# Substitutions in a nanobody against aspartate 1-decarboxylase

A phenylalanine stands out near the C terminus of the target, bacterial aspartate 1-decarboxylase: an aromatic ring in a stretch rich in lysine and arginine.

Target sequence: MFRVMCKSKITGASITDKKLYYDGSIGIDKRVIELADILPGEQVHVLNVNNGERFTTYVIEEAPNSGKIILYGPAARMGEEGDELVILSYCMLSPEKCEKFKYKVARLSKQNKIFRAK

Starting nanobody: ELQLVESGGGLVQAGGSLTVSCAASGRTLDDSARGWSRQAPGKERELVAGIFRKDITDYADSVKGRFTISRDNAKNTLYLQMNSLKPEDTAMYYCAADDEGVTVFDLDDDDAYWGQGTQVTVSG

Here is the predicted structure of the unmutated complex.
């Protein structure tokens, strides 16, 4: 038996752009996904704080330190520029490995920066 | 059991330099997130510098260009090199480490381990 556990969480993220006519994904600043331990191509659940939508997509990387978070394709229907997102990824663990498992968190500040701005 | 011990604080003249250290024992921290915060008299505690997975670093605007965070994983030790010190940098400096997979870039992180602090005083 395996449990599906939250492995990574990005909070405080803001959508910076949308590109409806593209095959669906979410583009995320490379430094952000490295901090959160998310690989390009990894499946993520995206929750929009502003409208309550929840959807699943995969990650592609954007330039490091760009602050970009971009909804591509059908995902572009799920939010507007400036909306705040929670982005989650999951892993499968045996019950024995779940006991002390801790997920990794990247909390973003204004303009999707890693450190909390003054 | 993880223990964090800060050292290297003291009195220094304005414009001077000081390095504070944080030795960790009881567990190897490797590429876990670590950081420094400070609390000046009469002020709220603030994050100063963080070092994260893959040696990603970031700094508070007030110290950018003057302070450098680094680590030596072989010694399980975190450093903060402070240059061009100002009286405004006078504070108790605390180191932090995450609790396996939790970052310490957020002051409200309940799972982070904190040291007891080392006092840095910059006279003008």
């Amino acid at each position: 038996m395996f449990r599906v556990m939250c492995k990574s969480k990005i909070t405080g993220a803001s959508i910076t752009d949308k590109k409806l006519y593209y095959d669906g994904s979410i583009g995320i600043d490379k430094r952000v996904i490295e901090l959160a331990d998310i690989l390009p191509g990894e499946q993520v659940h995206v929750l929009n704080v502003n409208n309550g939508e929840r959807f699943t997509t995969y990650v592609i990387e954007e330039a490091p330190n760009s602050g970009k978070i971009i909804l591509y394709g059908p995902a572009a229907r799920m939010g507007e520029e400036g909306d705040e997102l929670v982005i989650l990824s999951y892993c499968m663990l045996s019950p024995e490995k779940c006991e002390k498992f801790k997920y990794k968190v990247a909390r973003l500040s204004k303009q999707n920066k890693i450190f909390r701005a003054k | 059991e993880l223990q964090l011990v800060e050292s290297g604080g003291g009195l220094v003249q304005a414009g001077g330099s000081l390095t504070v250290s944080c030795a960790a024992s009881g567990r190897t921290l490797d590429d876990s997130a670590r950081g420094w915060s400070r609390q000046a008299p009469g002020k709220e505690r603030e994050l100063v510098a963080g070092i994260f997975r893959k040696d990603i670093t970031d700094y508070a605007d007030s110290v950018k260009g003057r302070f450098t965070i680094s680590r030596d994983n072989a010694k399980n030790t975190l450093y903060l090199q402070m240059n061009s010190l100002k009286p405004e940098d006078t504070a108790m400096y605390y180191c932090a480490a995450d609790d396996e997979g939790v970052t310490v870039f957020d002051l409200d992180d309940d799972d982070a381990y904190w040291g007891q602090g080392t006092q840095v005083t910059v006279s003008g």

All structures and effects on binding here are computed predictions, presumably reasonable guesses but not measurements. Numbering runs sequentially along each chain, without an antibody scheme. Every substitution is made in the binder, and each variant is compared with the running best.

## Leucine in place of Phe105

Problem: Phe105 lies in CDR3, the binder's third hypervariable loop. The starting design has no reliable pose, so its contacts are unknown. What does leucine do here?

Solution: The variant ranks about the same and still has no dependable placement on the target. The starting design remains the running best.

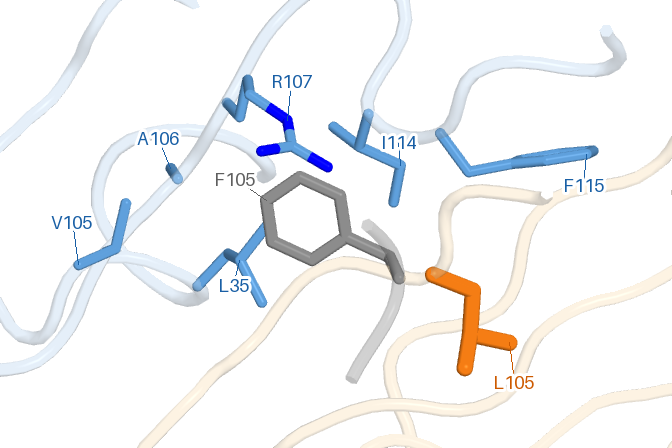
Leucine in place of Phe105, with the old side chain gray, the new one orange and target residues, including Ile114 and Phe115, blue. Here and below, any dashes link polar atoms that lie close in one sampled model; only those that persist from model to model count as bonds in the text.

## Threonine in place of Val104

Problem: Val104, also in CDR3, has no trustworthy contacts either. How does threonine, similar in size but bearing a hydroxyl, compare?

Solution: It ranks better and becomes the running best. A pose emerges in which Thr104 lies against target Ala106, Arg107 and Ile114 and hydrogen-bonds to the Arg107 backbone. That bond, impossible for valine's side chain, probably helps anchor the loop.

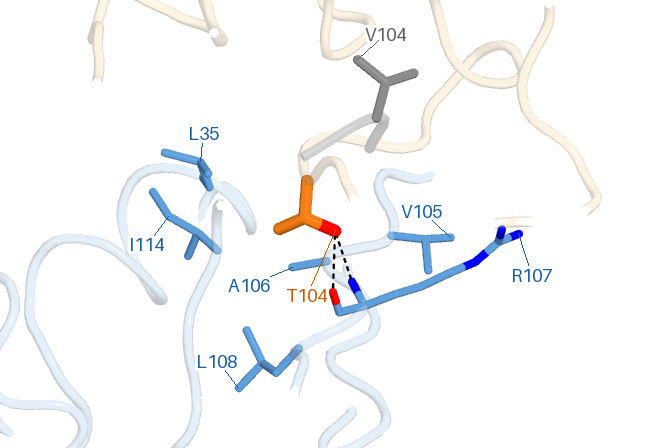
Threonine in place of Val104 near target Ala106, Arg107 and Ile114, with the old binder superimposed on the new pose.

## Leucine in place of Phe105, beside Thr104

Problem: Binder Phe105 now shares a backbone hydrogen bond with target Ile114. How does leucine fare in this setting?

Solution: The variant is superior by the score, and Leu105 is kept. The backbone bond persists, so the contacts do not explain the gain. A substitution can evidently matter more once its neighbor has changed.

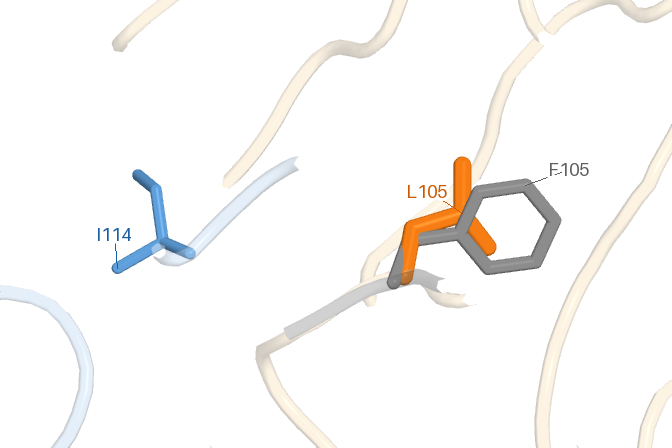
Leucine in place of Phe105, beside target Ile114.

## Glycine in place of Asp99, leucine in place of Thr103

Problem: In CDR3, Asp99 has no consistent partner, while Thr103 touches target Leu35 and Lys104 and hydrogen-bonds to the backbones of Leu35 and Val105. What follows when they become glycine and leucine, respectively?

Solution: The ranking is essentially unchanged, and neither is kept. Gly99 finds no lasting partner. Leu103 retains backbone pairing with target Val105 and trades the hydroxyl's bonds for packing against Val105 and Ala106. Binder Asp106 gains a salt bridge to target Arg116, while binder Phe52 leaves target Leu35. Gains and losses may cancel.

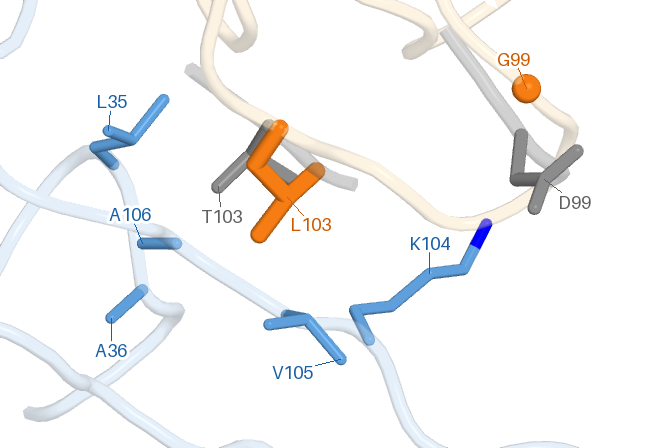
Leucine in place of Thr103 and glycine in place of Asp99, with target Leu35, Lys104 and Val105.

## Tyrosine in place of Arg53, methionine in place of Leu107

Problem: Arg53 in CDR2 forms a salt bridge with target Asp37, bonds to the Glu34 backbone and touches Leu35 and the like-charged Lys104. Leu107 in CDR3 grazes target Ala117. How do tyrosine at 53 and methionine at 107 compare?

Solution: Together they rank worse and are dropped. Tyr53 keeps the packing but lacks the salt bridge and hydrogen bond, and Met107 only brushes target Arg116. The lost polar contacts are a plausible cause, though neither substitution is tested alone.

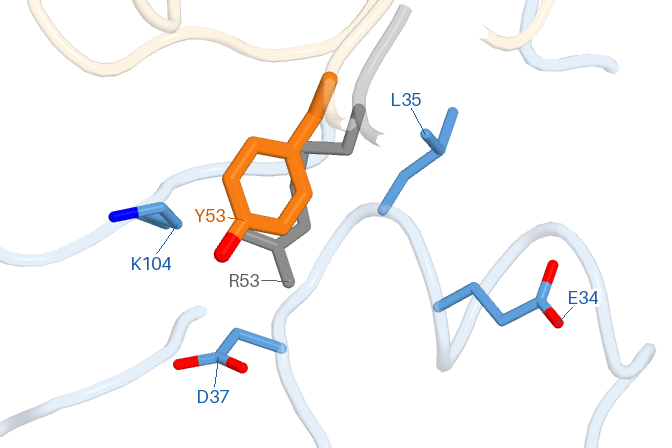
Tyrosine in place of Arg53, with target Glu34, Leu35, Asp37 and Lys104.

## Leucine in place of Phe52

Problem: Phe52 in CDR2 rests on a hydrophobic patch formed by target Leu35, Ile114 and Phe115. What happens with the smaller leucine?

Solution: This variant is inferior by the score, so Phe52 stays. Leucine reaches the same residues, but among other shifts, binder Arg53 loses its salt bridge to target Asp37. The flat ring may fill the patch in a way that better positions CDR2.

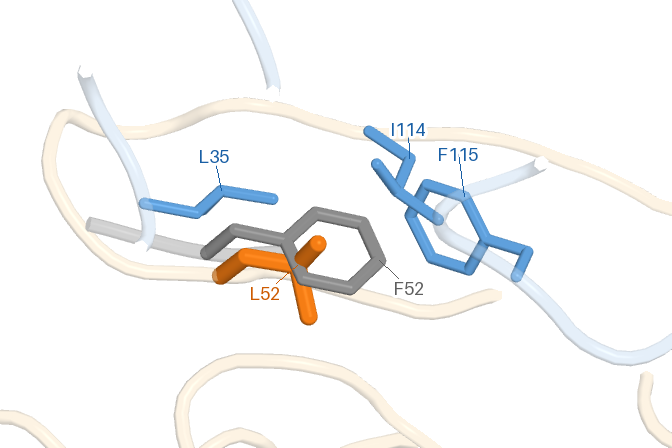
Leucine in place of Phe52, with target Leu35, Ile114 and Phe115.

## Proline in place of Asp99, isoleucine in place of Leu107

Problem: In CDR3, Asp99 makes no sustained contact and Leu107 only skims target Ala117. What comes of proline at 99 and isoleucine at 107?

Solution: The pair ranks better, and both are carried forward. Ile107 sits against target Ala117 and Lys118, and both it and binder Leu105 gain backbone hydrogen bonds with target Arg116. Pro99 has no regular partner but may stiffen the loop. Closer pairing with the target's tail probably helps, although the credit cannot be divided.

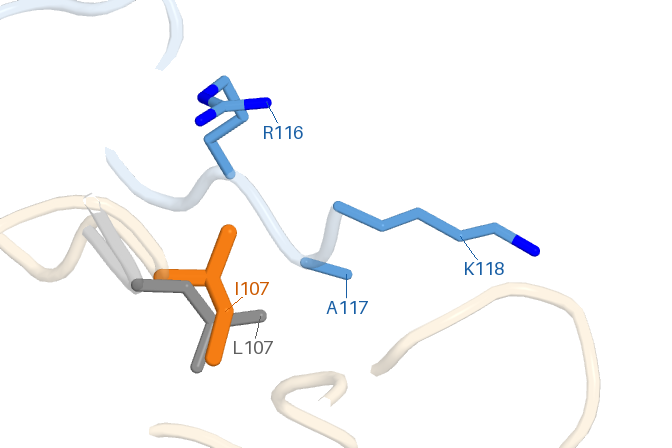
Isoleucine in place of Leu107, with target Arg116, Ala117 and Lys118.

## Aspartate in place of Gly101

Problem: Gly101 in CDR3 pairs its backbone with that of target Val105. What does aspartate do near this positively charged stretch?

Solution: It ranks far worse and is discarded. The binder no longer has a reliable pose. Pairing here may require the close approach or unusual backbone angles that glycine allows.

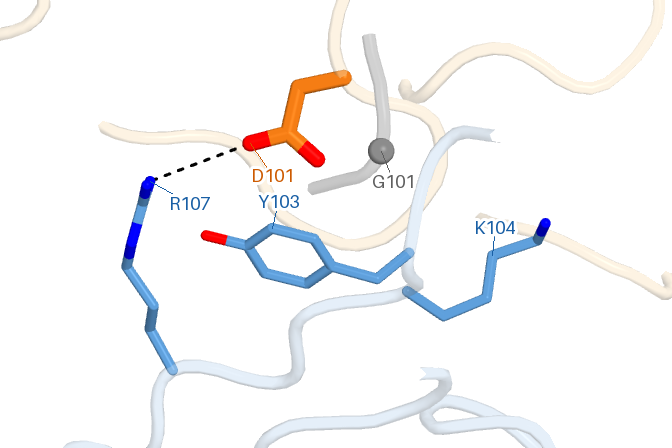
Aspartate in place of Gly101, with target Tyr103, Lys104 and Arg107.

## Glycine in place of Val102

Problem: Val102 in CDR3 leans on target Arg107. What is the effect of glycine, which removes the side chain?

Solution: By the score the variant is inferior, and valine stays. Gly102 makes no persistent contact, and binder Gly101 loses its bond to target Val105. Valine probably helps hold this segment in shape.

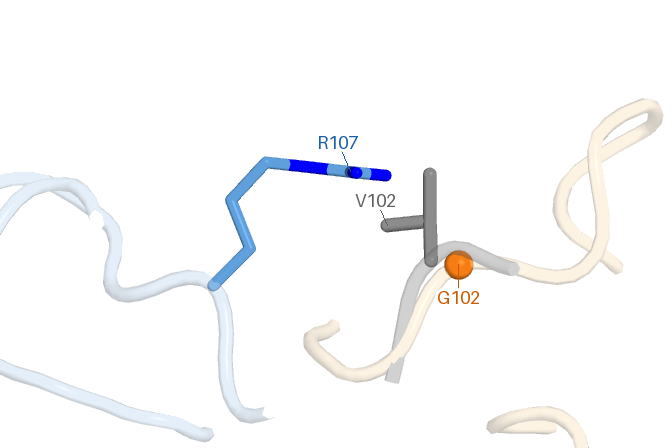
Glycine in place of Val102 near target Arg107, with the old binder superimposed on the new pose.

## Tryptophan in place of Val102

Problem: How does bulky tryptophan compare with the same valine against target Arg107?

Solution: Tryptophan ranks far worse and is not kept. It touches target Val105 as well as Arg107, but hydrogen bonds vanish between binder Gly101 and target Val105, and between binder Thr103 and target Leu35. Too much bulk, like too little, seems to disturb the loop's alignment.

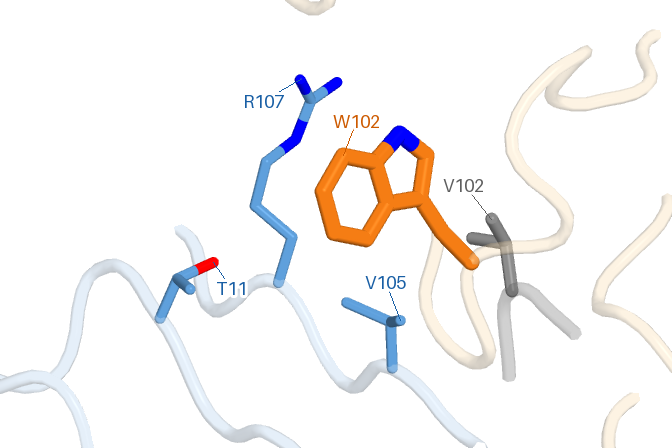
Tryptophan in place of Val102, with target Thr11, Val105 and Arg107.

## Aspartate in place of Ile107

Problem: Ile107 in CDR3 pairs with the backbone of target Arg116 and contacts Ala117 and Lys118. How does aspartate fare along this basic tail?

Solution: The result is far inferior by the score, so Ile107 remains. Asp107 keeps only the contact with target Lys118. Backbone bonds also disappear between binder Leu105 and target Arg116, and between binder Leu47 and target Ala117. A branched hydrophobic side chain apparently supports this pairing better than a charge does.

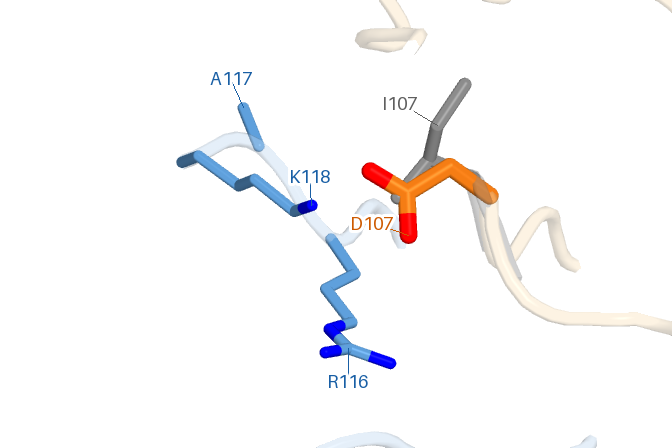
Aspartate in place of Ile107, with target Arg116, Ala117 and Lys118.

## Leucine in place of Phe52, with Pro99 and Ile107 present

Problem: Binder Phe52 still covers target Leu35, Ile114 and Phe115. What does leucine do now that CDR3 has changed?

Solution: Here it ranks far worse and is again dropped. Leu52 misses target Phe115, and binder Asp106 loses a hydrogen bond to target Ser109. Both leucine variants suggest that the smaller side chain fits this patch less well.

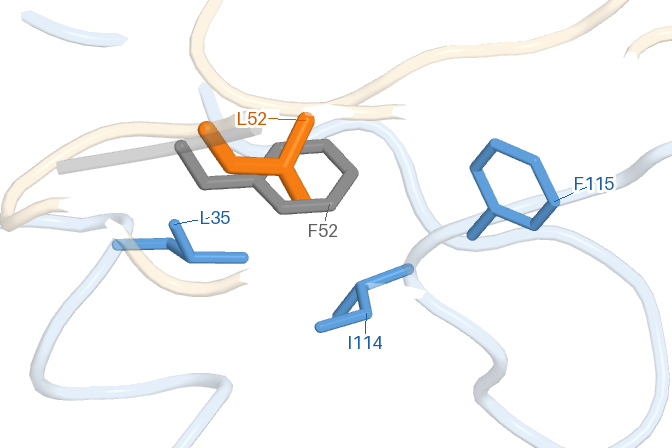
Leucine in place of Phe52, beside target Leu35, Ile114 and Phe115.

## Tyrosine in place of Asp106

Problem: Asp106 in CDR3 hydrogen-bonds to target Ser109 and forms a salt bridge with Arg116. What follows from a large, uncharged tyrosine?

Solution: Far inferior by the score, this variant is set aside. Tyr106 contacts target Arg107, Leu108 and Ser109 and bonds to their backbones. However, the salt bridge goes, as do the backbone bonds from binder Leu105 and Ile107 to target Arg116. The new contacts probably cannot repay the disrupted pairing.

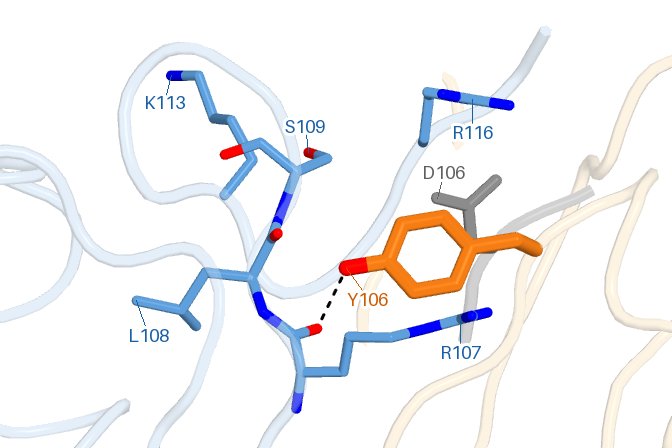
Tyrosine in place of Asp106, with target Arg107, Leu108, Ser109 and Arg116.

## Glutamate in place of Asp58

Problem: Asp58 in CDR2 touches target Phe115. What changes with glutamate, which has the same charge and an extra methylene?

Solution: The variant ranks better and becomes the running best. Glu58 reaches target Ile114 as well as Phe115, and binder Val102 gains contact with target Val105. The added length likely improves coverage of the hydrophobic patch.

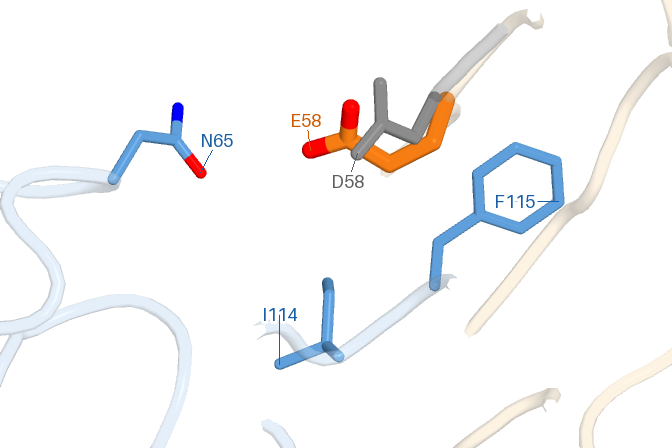
Glutamate in place of Asp58, with target Asn65, Ile114 and Phe115.

## Leucine in place of Thr103

Problem: Binder Thr103 still touches target Leu35 and Lys104 and bonds to the Leu35 and Val105 backbones. How does leucine fare as the only substitution?

Solution: It ranks worse, and threonine stays. Leu103 preserves the packing and backbone pairing and also rests on target Val105, but it has no hydroxyl to bond with. That loss is the likely cost, perhaps offset earlier by Gly99 or the different surrounding sequence.

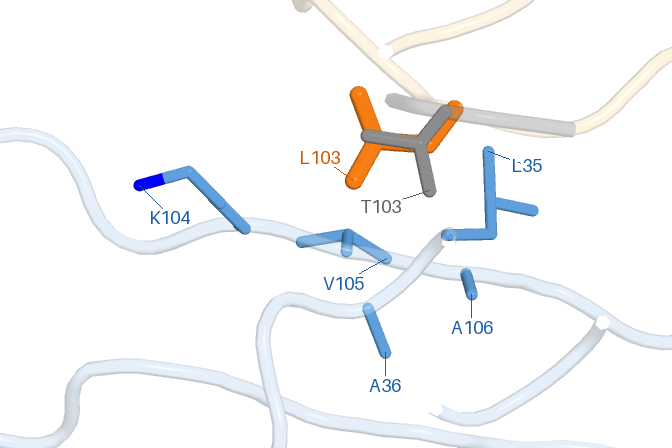
Leucine in place of Thr103, with target Leu35, Lys104 and Val105.

## Tryptophan in place of Phe52

Problem: Binder Phe52 lies across target Leu35, Ile114 and Phe115. How does the larger ring system of tryptophan compare?

Solution: The variant is far inferior by the score and is not kept. Trp52 meets the same residues, but binder Arg53 loses its salt bridge to target Asp37, and binder Asp31 leaves target Lys104. Although other salt bridges form, the extra bulk seems to displace useful neighbors.

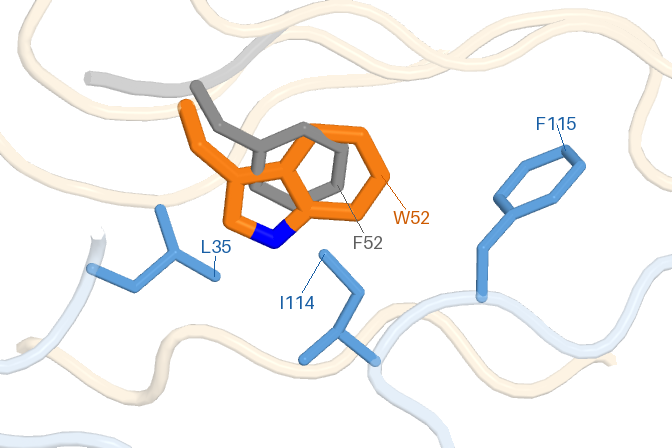
Tryptophan in place of Phe52, with target Leu35, Ile114 and Phe115.

## What this target wants from a binder

The overall best design carries Glu58, Pro99, Thr104, Leu105 and Ile107. It ranks far better than the start, and its interface is predicted with confidence.

Final sequence: ELQLVESGGGLVQAGGSLTVSCAASGRTLDDSARGWSRQAPGKERELVAGIFRKDITEYADSVKGRFTISRDNAKNTLYLQMNSLKPEDTAMYYCAADPEGVTTLDIDDDDAYWGQGTQVTVSG

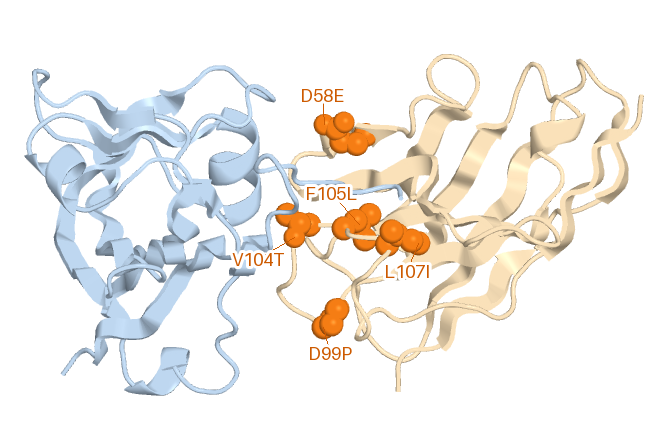
The whole final complex, with the target pale blue, the binder pale orange and side chains that differ from the start as orange spheres.

The predictions favor a CDR3 whose backbone pairs with the target at Val105, Ile114 and Arg116. Along that binder loop, they favor glycine at 101, a compact valine at 102, and threonines at 103 and 104, whose hydroxyls reach the target backbone. Leucine at 105 and isoleucine at 107, the latter introduced along with Pro99, supply hydrophobic packing against the target's tail. Between them, binder Asp106 complements the charge of target Arg116.

In CDR2, the predictions favor phenylalanine at 52 and the longer acid, glutamate, at 58, both against target Ile114 and Phe115. Binder Arg53, facing target Asp37, also appears worth keeping.

The changes to avoid, on these predictions, are shrinking or enlarging binder residues 52 and 102, putting aspartate at 101 or 107, removing the threonine hydroxyls, and replacing Asp106 with a bulky aromatic. Extra contacts are not expected to strengthen binding when they cost backbone pairing.